The target, human Mucin-6 (MUC6): GHCSLEGGSFVTTFDARPYRFHGTCTYILLQSPQLPEDGALMAVYDKSGVSHSETSLVAVVYLSRQDKIVISQDEVVTNNGEAKWLPYKTRNITVFRQTSTHLQMATSFGLELVVQLRPIFQAYVTVGPQFRGQTRGLCGNFNGDTTDDFTTSMGIAEGTASLFVDSWRAGNCPAALERETDPCS

The starting design, a 112-residue minibinder: DIRELVKKLIEESRKLLEEAKKAGDISATRILFNAIMMLWEALKTGDPEKISEALLKLSEALIEVAEKRGDPEAVELLLEAQELLRKALEENNPELIKEAIKLIAEAAELLG

The predicted pose of the binder on its target:
């Protein structure tokens, strides 16, 4: 299964459903019982221009009971707040420079993350077949059906991306409806 | 009856989730998201085993919150609830599930 975070807040789910949203928050990108230690992959978005409708990915975070690995657009990798030289290895996770413009986080539990640092900060999430039907968050539920990929953190399938994305906010930040009413014209 | 008790517990747990978000407690936020979603998924199946497993996960999440806040009364209630849930799974006894839910709800109230 493949999920991508591209350009101006463009997302393609594990079931290939594309959507775009505008938000400045940390969001649950992927959670699953297949991730050890209650792990979650999170995406951090911030303003990328003068308008609130211009937001982009600025960091990807993998958080578990033992690790908080941050890969940010400043090309610094940290774990639990400490900057790490690459290649960086824990028991289950290896972070290394794939190319001059790409970093890769490989894991023993079937999650792979590739981060494009330049020219635009983008992320590509790959999960093994054991994750099928067992994912939650902005990357969707990976069940082969795009009609319920917008399932909120209340377990309700929504028809709009904004309600779906707002339900997966993991920080103290304004709701998407509040941002949509901002005078940016 | 169990369905209604679980729904109420989900609502109480969501209040704690929103508080964790406001406090910037990303660890509690992560764990509560997972537990709440497991409960919702279990409720959709109606399977007492899945409900018990989800309640065990919620109890684990709330113990972490209670320990951070230094609330040993909430921890004790949650540990007792976990013991009841394990027994409910072994004995296939839904009345123990109801008792555990009440203990978890009491702990959630102490934490909220």
């Amino acid at each position: 299964g493949h999920c991508s975070l591209e350009g101006g807040s463009f997302v393609t789910t594990f079931d290939a459903r594309p959507y775009r949203f505008h938000g400045t928050c940390t969001y649950i990108l992927l959670q699953s019982p297949q991730l050890p230690e209650d792990g979650a992959l999170m995406a951090v978005y911030d303003k990328s221009g003068v308008s609130h409708s211009e937001t982009s990915l600025v960091a990807v975070v993998y958080l578990s009971r033992q690790d908080k690995i941050v890969i940010s657009q400043d090309e610094v990798v940290t774990n639990n707040g400490e900057a790490k030289w690459l290649p960086y290895k824990t028991r289950n996770i290896t972070v290394f420079r794939q190319t001059s413009t790409h970093l890769q986080m490989a894991t023993s539990f079937g999650l792979e993350l590739v981060v494009q640092l330049r020219p635009i900060f983008q992320a590509y999430v790959t999960v093994g077949p054991q994750f099928r039907g067992q994912t939650r968050g902005l990357c969707g539920n990976f069940n082969g059906d795009t009609t319920d990929d917008f399932t909120t953190s209340m377990g309700i399938a929504e028809g709009t991306a904004s309600l779906f994305v707002d339900s997966w906010r993991a920080g103290n930040c304004p709701a998407a409806l509040e941002r949509e009413t901002d005078p940016c014209s | 009856d169990i369905r209604e008790l679980v729904k109420k517990l989900i609502e109480e747990s969501r209040k704690l989730l929103e508080e964790a978000k406001k406090a910037g407690d990303i660890s509690a936020t992560r764990i509560l998201f997972n537990a709440i979603m497991m409960l919702w998924e279990a409720l959709k199946t109606g399977d007492p085993e899945k409900i018990s497993e989800a309640l065990l996960k919620l109890s684990e999440a709330l113990i972490e919150v209670a320990e951070k806040r230094g609330d040993p009364e909430a921890v004790e209630l949650l540990l007792e609830a976990q013991e009841l849930l394990r027994k409910a799974l072994e004995e296939n006894n839904p009345e123990l599930i109801k008792e555990a839910i009440k203990l978890i709800a009491e702990a959630a109230e102490l934490l909220g």

The site consisted of target loops, a few strand residues and a helical stretch including Trp168. The binder's second helix supplied most contacts, setting Phe33 against target Ile28, Ser153 and Trp168 through Ala170, and hydrogen-bonding Asn34 to target Asp38 and Arg136. Its first helix reached target Met154, Arg169 and Ala170, and its third formed salt bridges with target Asp38 and Arg65. All structures and outcomes here were computed, and none was measured.

The first mutant paired Glu11Leu in helix 1 with Ile31Met in helix 2, and it underperformed the starting design in silico. Binder position 11 had no lasting target contact with either side chain. Met31 rested against target Asp38, whereas Ile31 had only grazed target Arg65. These contacts did not explain the decline, and neither mutation was kept.

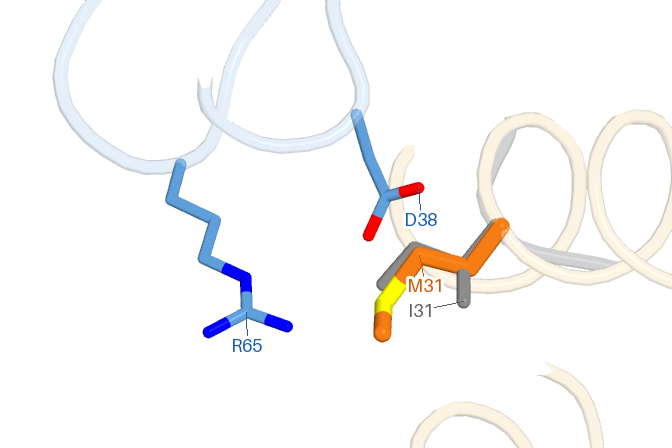
Ile31Met is shown with the old side chain in gray, the new one in orange, and target Asp38 and Arg65 in blue. These views use one predicted model apiece and draw its polar contacts as dashes; the text goes by what most predictions agree on, which may be fewer bonds.

Thr29Val with Ile31Leu, both in helix 2, came out ahead in the prediction and became the incumbent, the design to beat. Val29 kept threonine's contact with target Ala170 while trading a hydroxyl for a methyl, and Leu31 settled against target Asp38. A hydrogen bond from binder Trp40 to the target Met154 backbone was lost. Better nonpolar packing may have helped, but neither mutation could be credited alone.

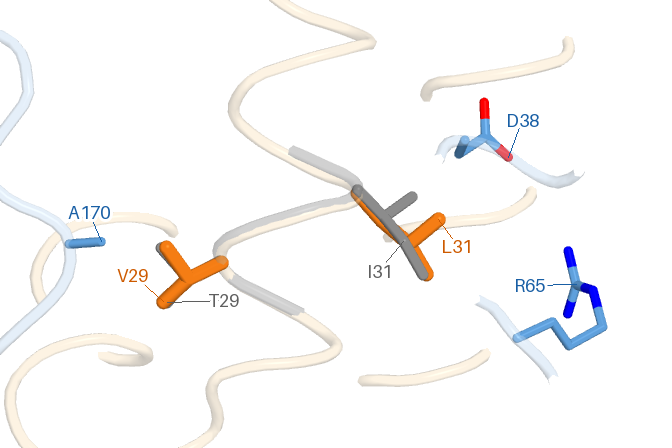
Thr29Val and Ile31Leu appear with target Asp38, Arg65 and Ala170.

Asn34Thr, in helix 2, had far lower predicted affinity and was dropped. Asparagine had bridged target Asp38 and Arg136, and with threonine the binder could not be placed reliably. The shorter, branched side chain probably could not reach both partners.

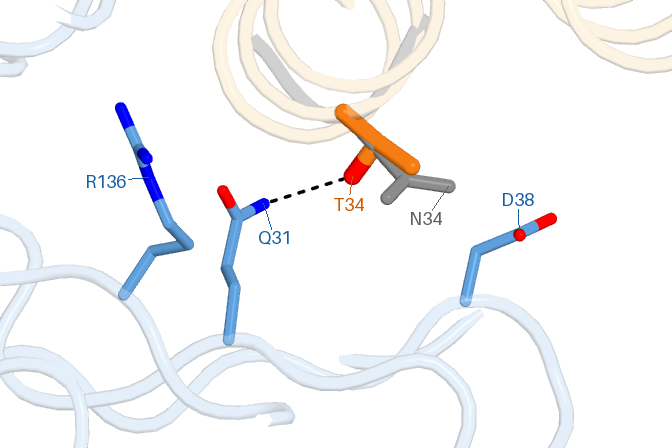
Asn34Thr is drawn with target Gln31, Asp38 and Arg136.

Combining Val29Thr and Leu31Lys left the mutant far behind the incumbent in the prediction. Packing against target Ala170 and Asp38 gave way to an uncertain placement. Because Thr29 merely restored the starting residue, suspicion fell on the lysine, whose charge may have been poorly accommodated despite the nearby aspartate.

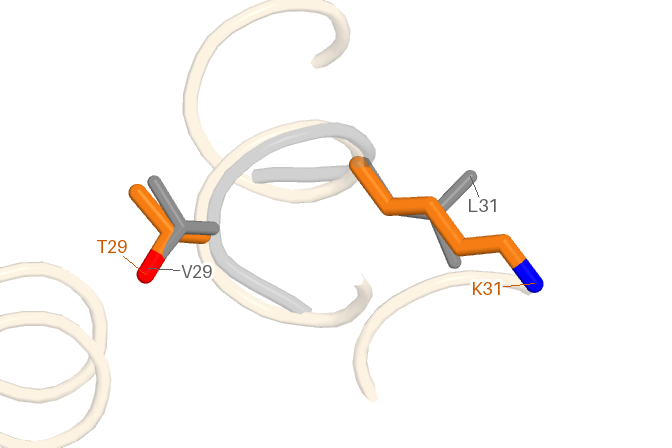
Val29Thr and Leu31Lys are shown with the old binder laid onto the new pose.

Val29Tyr also underperformed badly in silico. Valine had fitted against target Ala170, whereas the tyrosine mutant found no convincing binding mode. A position that accepted threonine and valine probably lacked room for an aromatic ring.

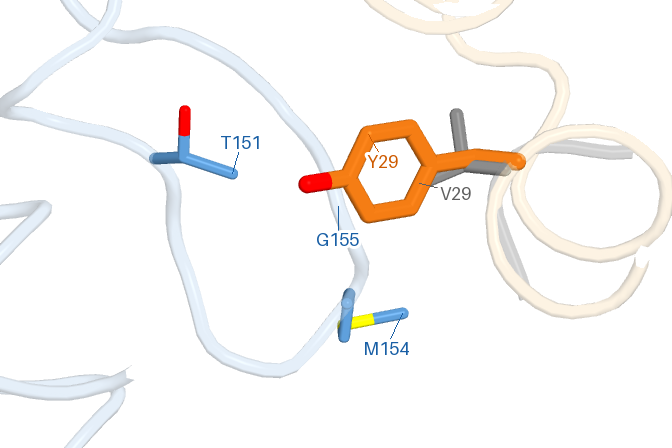
Val29Tyr appears near target Thr151, Met154 and Gly155, with the old binder superposed on the new pose.

Ile26Lys, in helix 2, left predicted affinity about unchanged and was not adopted. Isoleucine had lain against the hydrophobic target residues Met42 and Leu63. The mutant docked differently, with a backbone hydrogen bond between Lys26 and target Gln134, so the tie did not show that the original patch tolerated a charge.

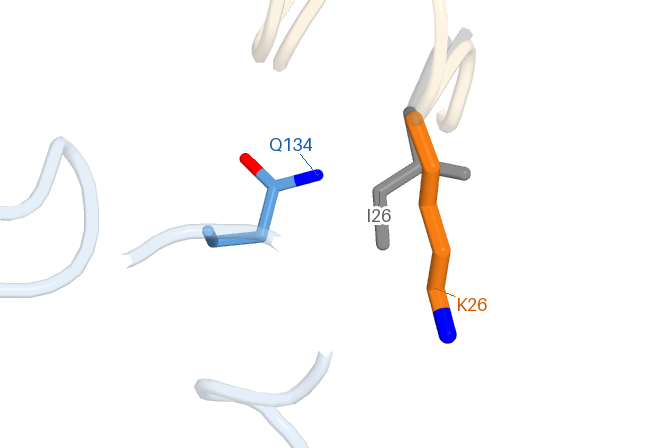
Ile26Lys is drawn with target Gln134, the old binder overlaid on the new pose.

Arg30Thr, one turn along, finished level with the incumbent in the prediction. Threonine kept the backbone hydrogen bond to target Gln31 but lost arginine's bonds to the backbone of target Glu37 and Asp38. It nestled against target Ala40, Met42 and Leu63, and this nonpolar contact may have offset the loss. Arg30 stayed.

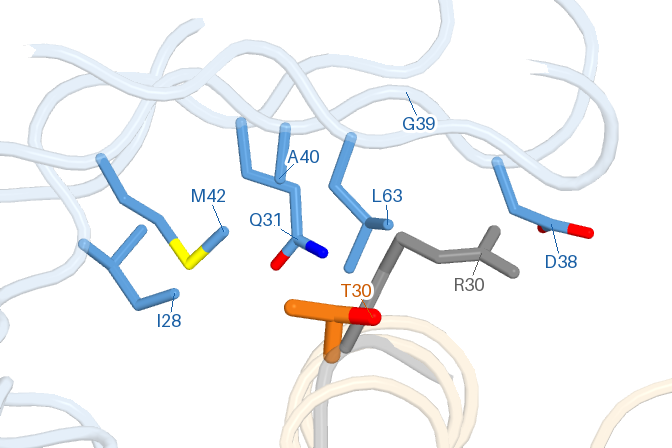
Arg30Thr is shown among target residues including Gln31, Asp38, Ala40, Met42 and Leu63.

Predicted affinity was higher with Ile26Leu, which was carried forward. Leucine still touched target Met42 but exchanged target Leu63 for Ala170, while binder Arg30 left target Ala40 and came near the like charge of target Arg65. Since both side chains are hydrophobic and equal in size, the gain plausibly came from shape.

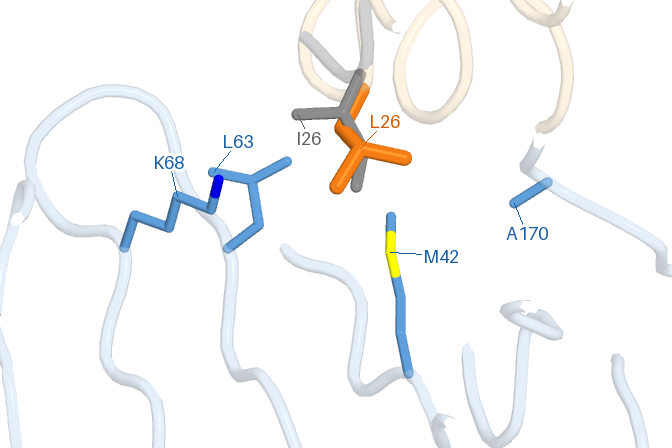
Ile26Leu appears with target Met42, Leu63, Lys68 and Ala170.

Arg14Met, in helix 1, came out far behind in the prediction and was discarded. Methionine preserved the packing against target Met154 but could not replace arginine's hydrogen bond to the target Ser153 backbone. Binder Trp40 also lost touch with target Met154, suggesting that arginine helped seat the binder on this loop.

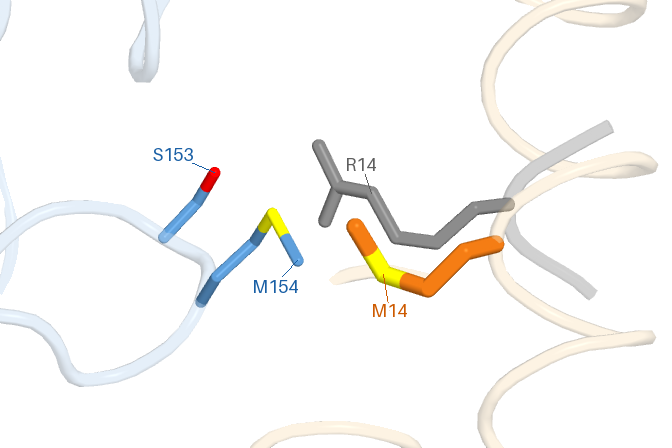
Arg14Met is drawn beside target Ser153 and Met154.

With Asn34Glu, predicted affinity fell far below the incumbent's. No dependable pose remained to replace the one hydrogen-bonded to target Asp38 and Arg136. Glutamate might suit the arginine, but its carboxylate cannot donate a hydrogen bond and would probably repel the aspartate.

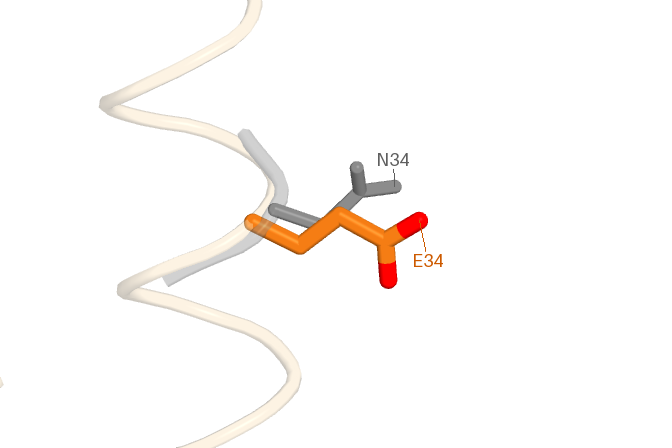
Asn34Glu is shown with the old binder superposed on the new pose.

Met37Tyr, in helix 2, outperformed the incumbent in silico and replaced it. Tyrosine met the same target residues as methionine, Arg136, Ser153 and Trp168, and its broad, rigid ring may have covered them better. Binder Lys21 also reached target Gly171, and binder Lys44 gained a hydrogen bond to the target Gly155 backbone.

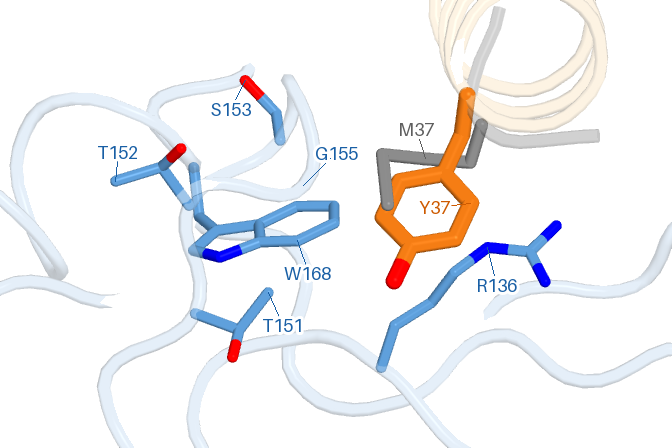
Met37Tyr appears among target residues including Arg136, Ser153 and Trp168.

Trp40Ile, further along helix 2, came out slightly ahead in the prediction and was kept. Both side chains leaned on target Met154, so the large indole seemed dispensable. The contacts offered no explanation for the small gain.

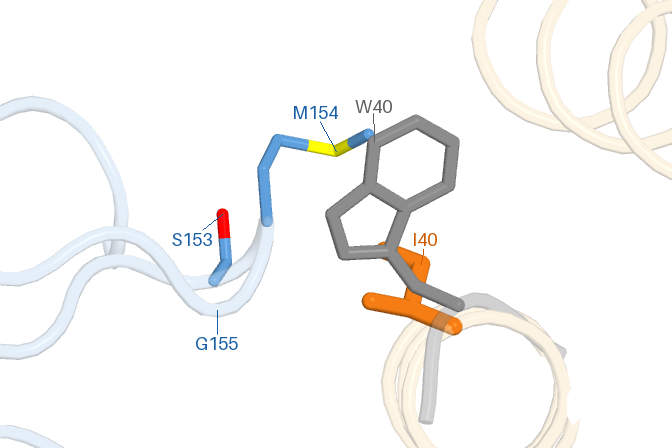
Trp40Ile is drawn with target Ser153, Met154 and Gly155.

Asn34Gln lowered predicted affinity and was set aside. Glutamine only brushed target Gln31, Asp38 and Arg136, making neither of asparagine's hydrogen bonds, and binder Tyr37 lost contact with target Ser153 and Trp168. The extra methylene apparently pushed the amide out of register and disturbed its neighbor.

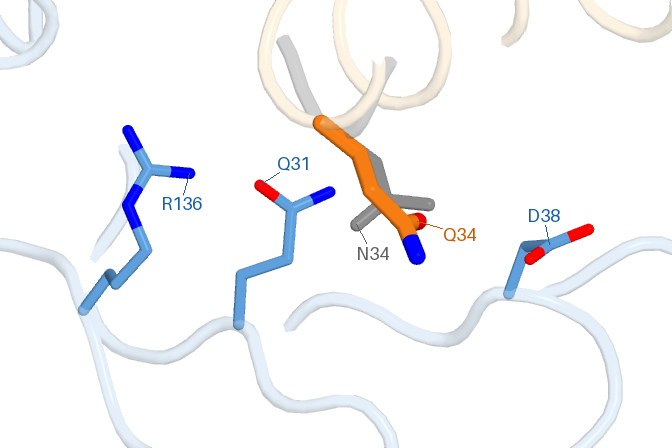
Asn34Gln is shown with target Gln31, Asp38 and Arg136.

The Tyr37Leu mutant underperformed the incumbent by a wide margin in silico. Leucine retained target Arg136 but missed Ser153 and Trp168, and binder Asn34 lost its hydrogen bond to target Arg136. New contacts from helix 1 evidently did not compensate. Methionine and tyrosine had both spanned this patch, so reach appeared to matter beyond hydrophobicity alone.

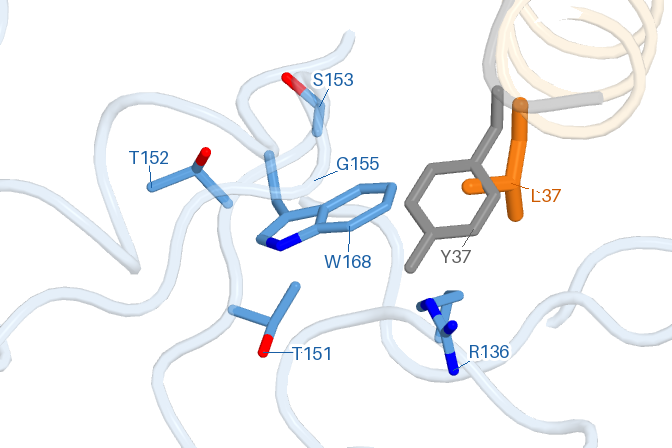
Tyr37Leu appears among target residues including Arg136, Ser153 and Trp168.

Ile40Tyr made no appreciable difference to predicted affinity, and isoleucine remained. Tyrosine lay against target Met154, as isoleucine and tryptophan had. Elsewhere, gains and losses may have cancelled: binder Tyr37 reached target Gly155, while binder Glu60 lost its salt bridge to target Arg65.

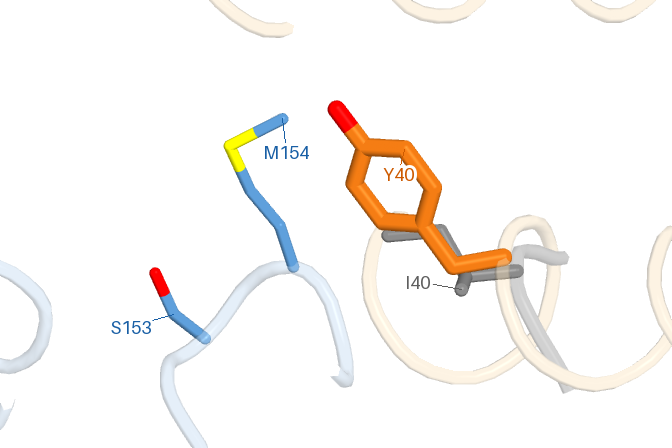
Ile40Tyr is drawn beside target Ser153 and Met154.

The best design carried Ile26Leu, Thr29Val, Ile31Leu, Met37Tyr and Trp40Ile, all in helix 2. It came out far ahead of the start in the prediction, with a confidently modelled interface.

Its sequence: DIRELVKKLIEESRKLLEEAKKAGDLSAVRLLFNAIYMLIEALKTGDPEKISEALLKLSEALIEVAEKRGDPEAVELLLEAQELLRKALEENNPELIKEAIKLIAEAAELLG

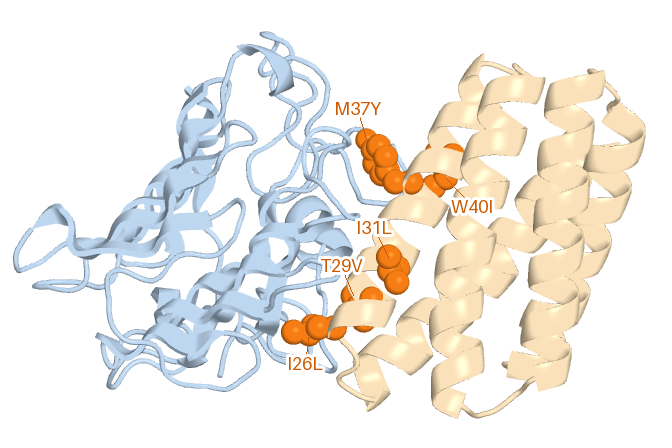
The final complex is shown with the target in pale blue, the binder in pale orange, and side chains that differ from the start as orange spheres.

Overall, the predictions favored a binder helix with a precise polar center and closely fitted hydrophobic neighbors. At the center, Asn34 bridged target Asp38 and Arg136, and threonine, glutamate and glutamine all fared worse. The preferred neighbors were leucine at 26 against target Met42, compact valine at 29 together with leucine at 31, and tyrosine at 37 reaching target Trp168. Binder Phe33 made broad contact but was never varied, and in helix 1, Arg14 was strongly preferred to methionine. There was more freedom at binder position 30, which accepted threonine, and at 40, where isoleucine or an aromatic ring could cover target Met154. The changes to avoid were replacing Asn34 or Arg14, adding bulk at 29, shortening the side chain at 37 and, probably, placing lysine at 31.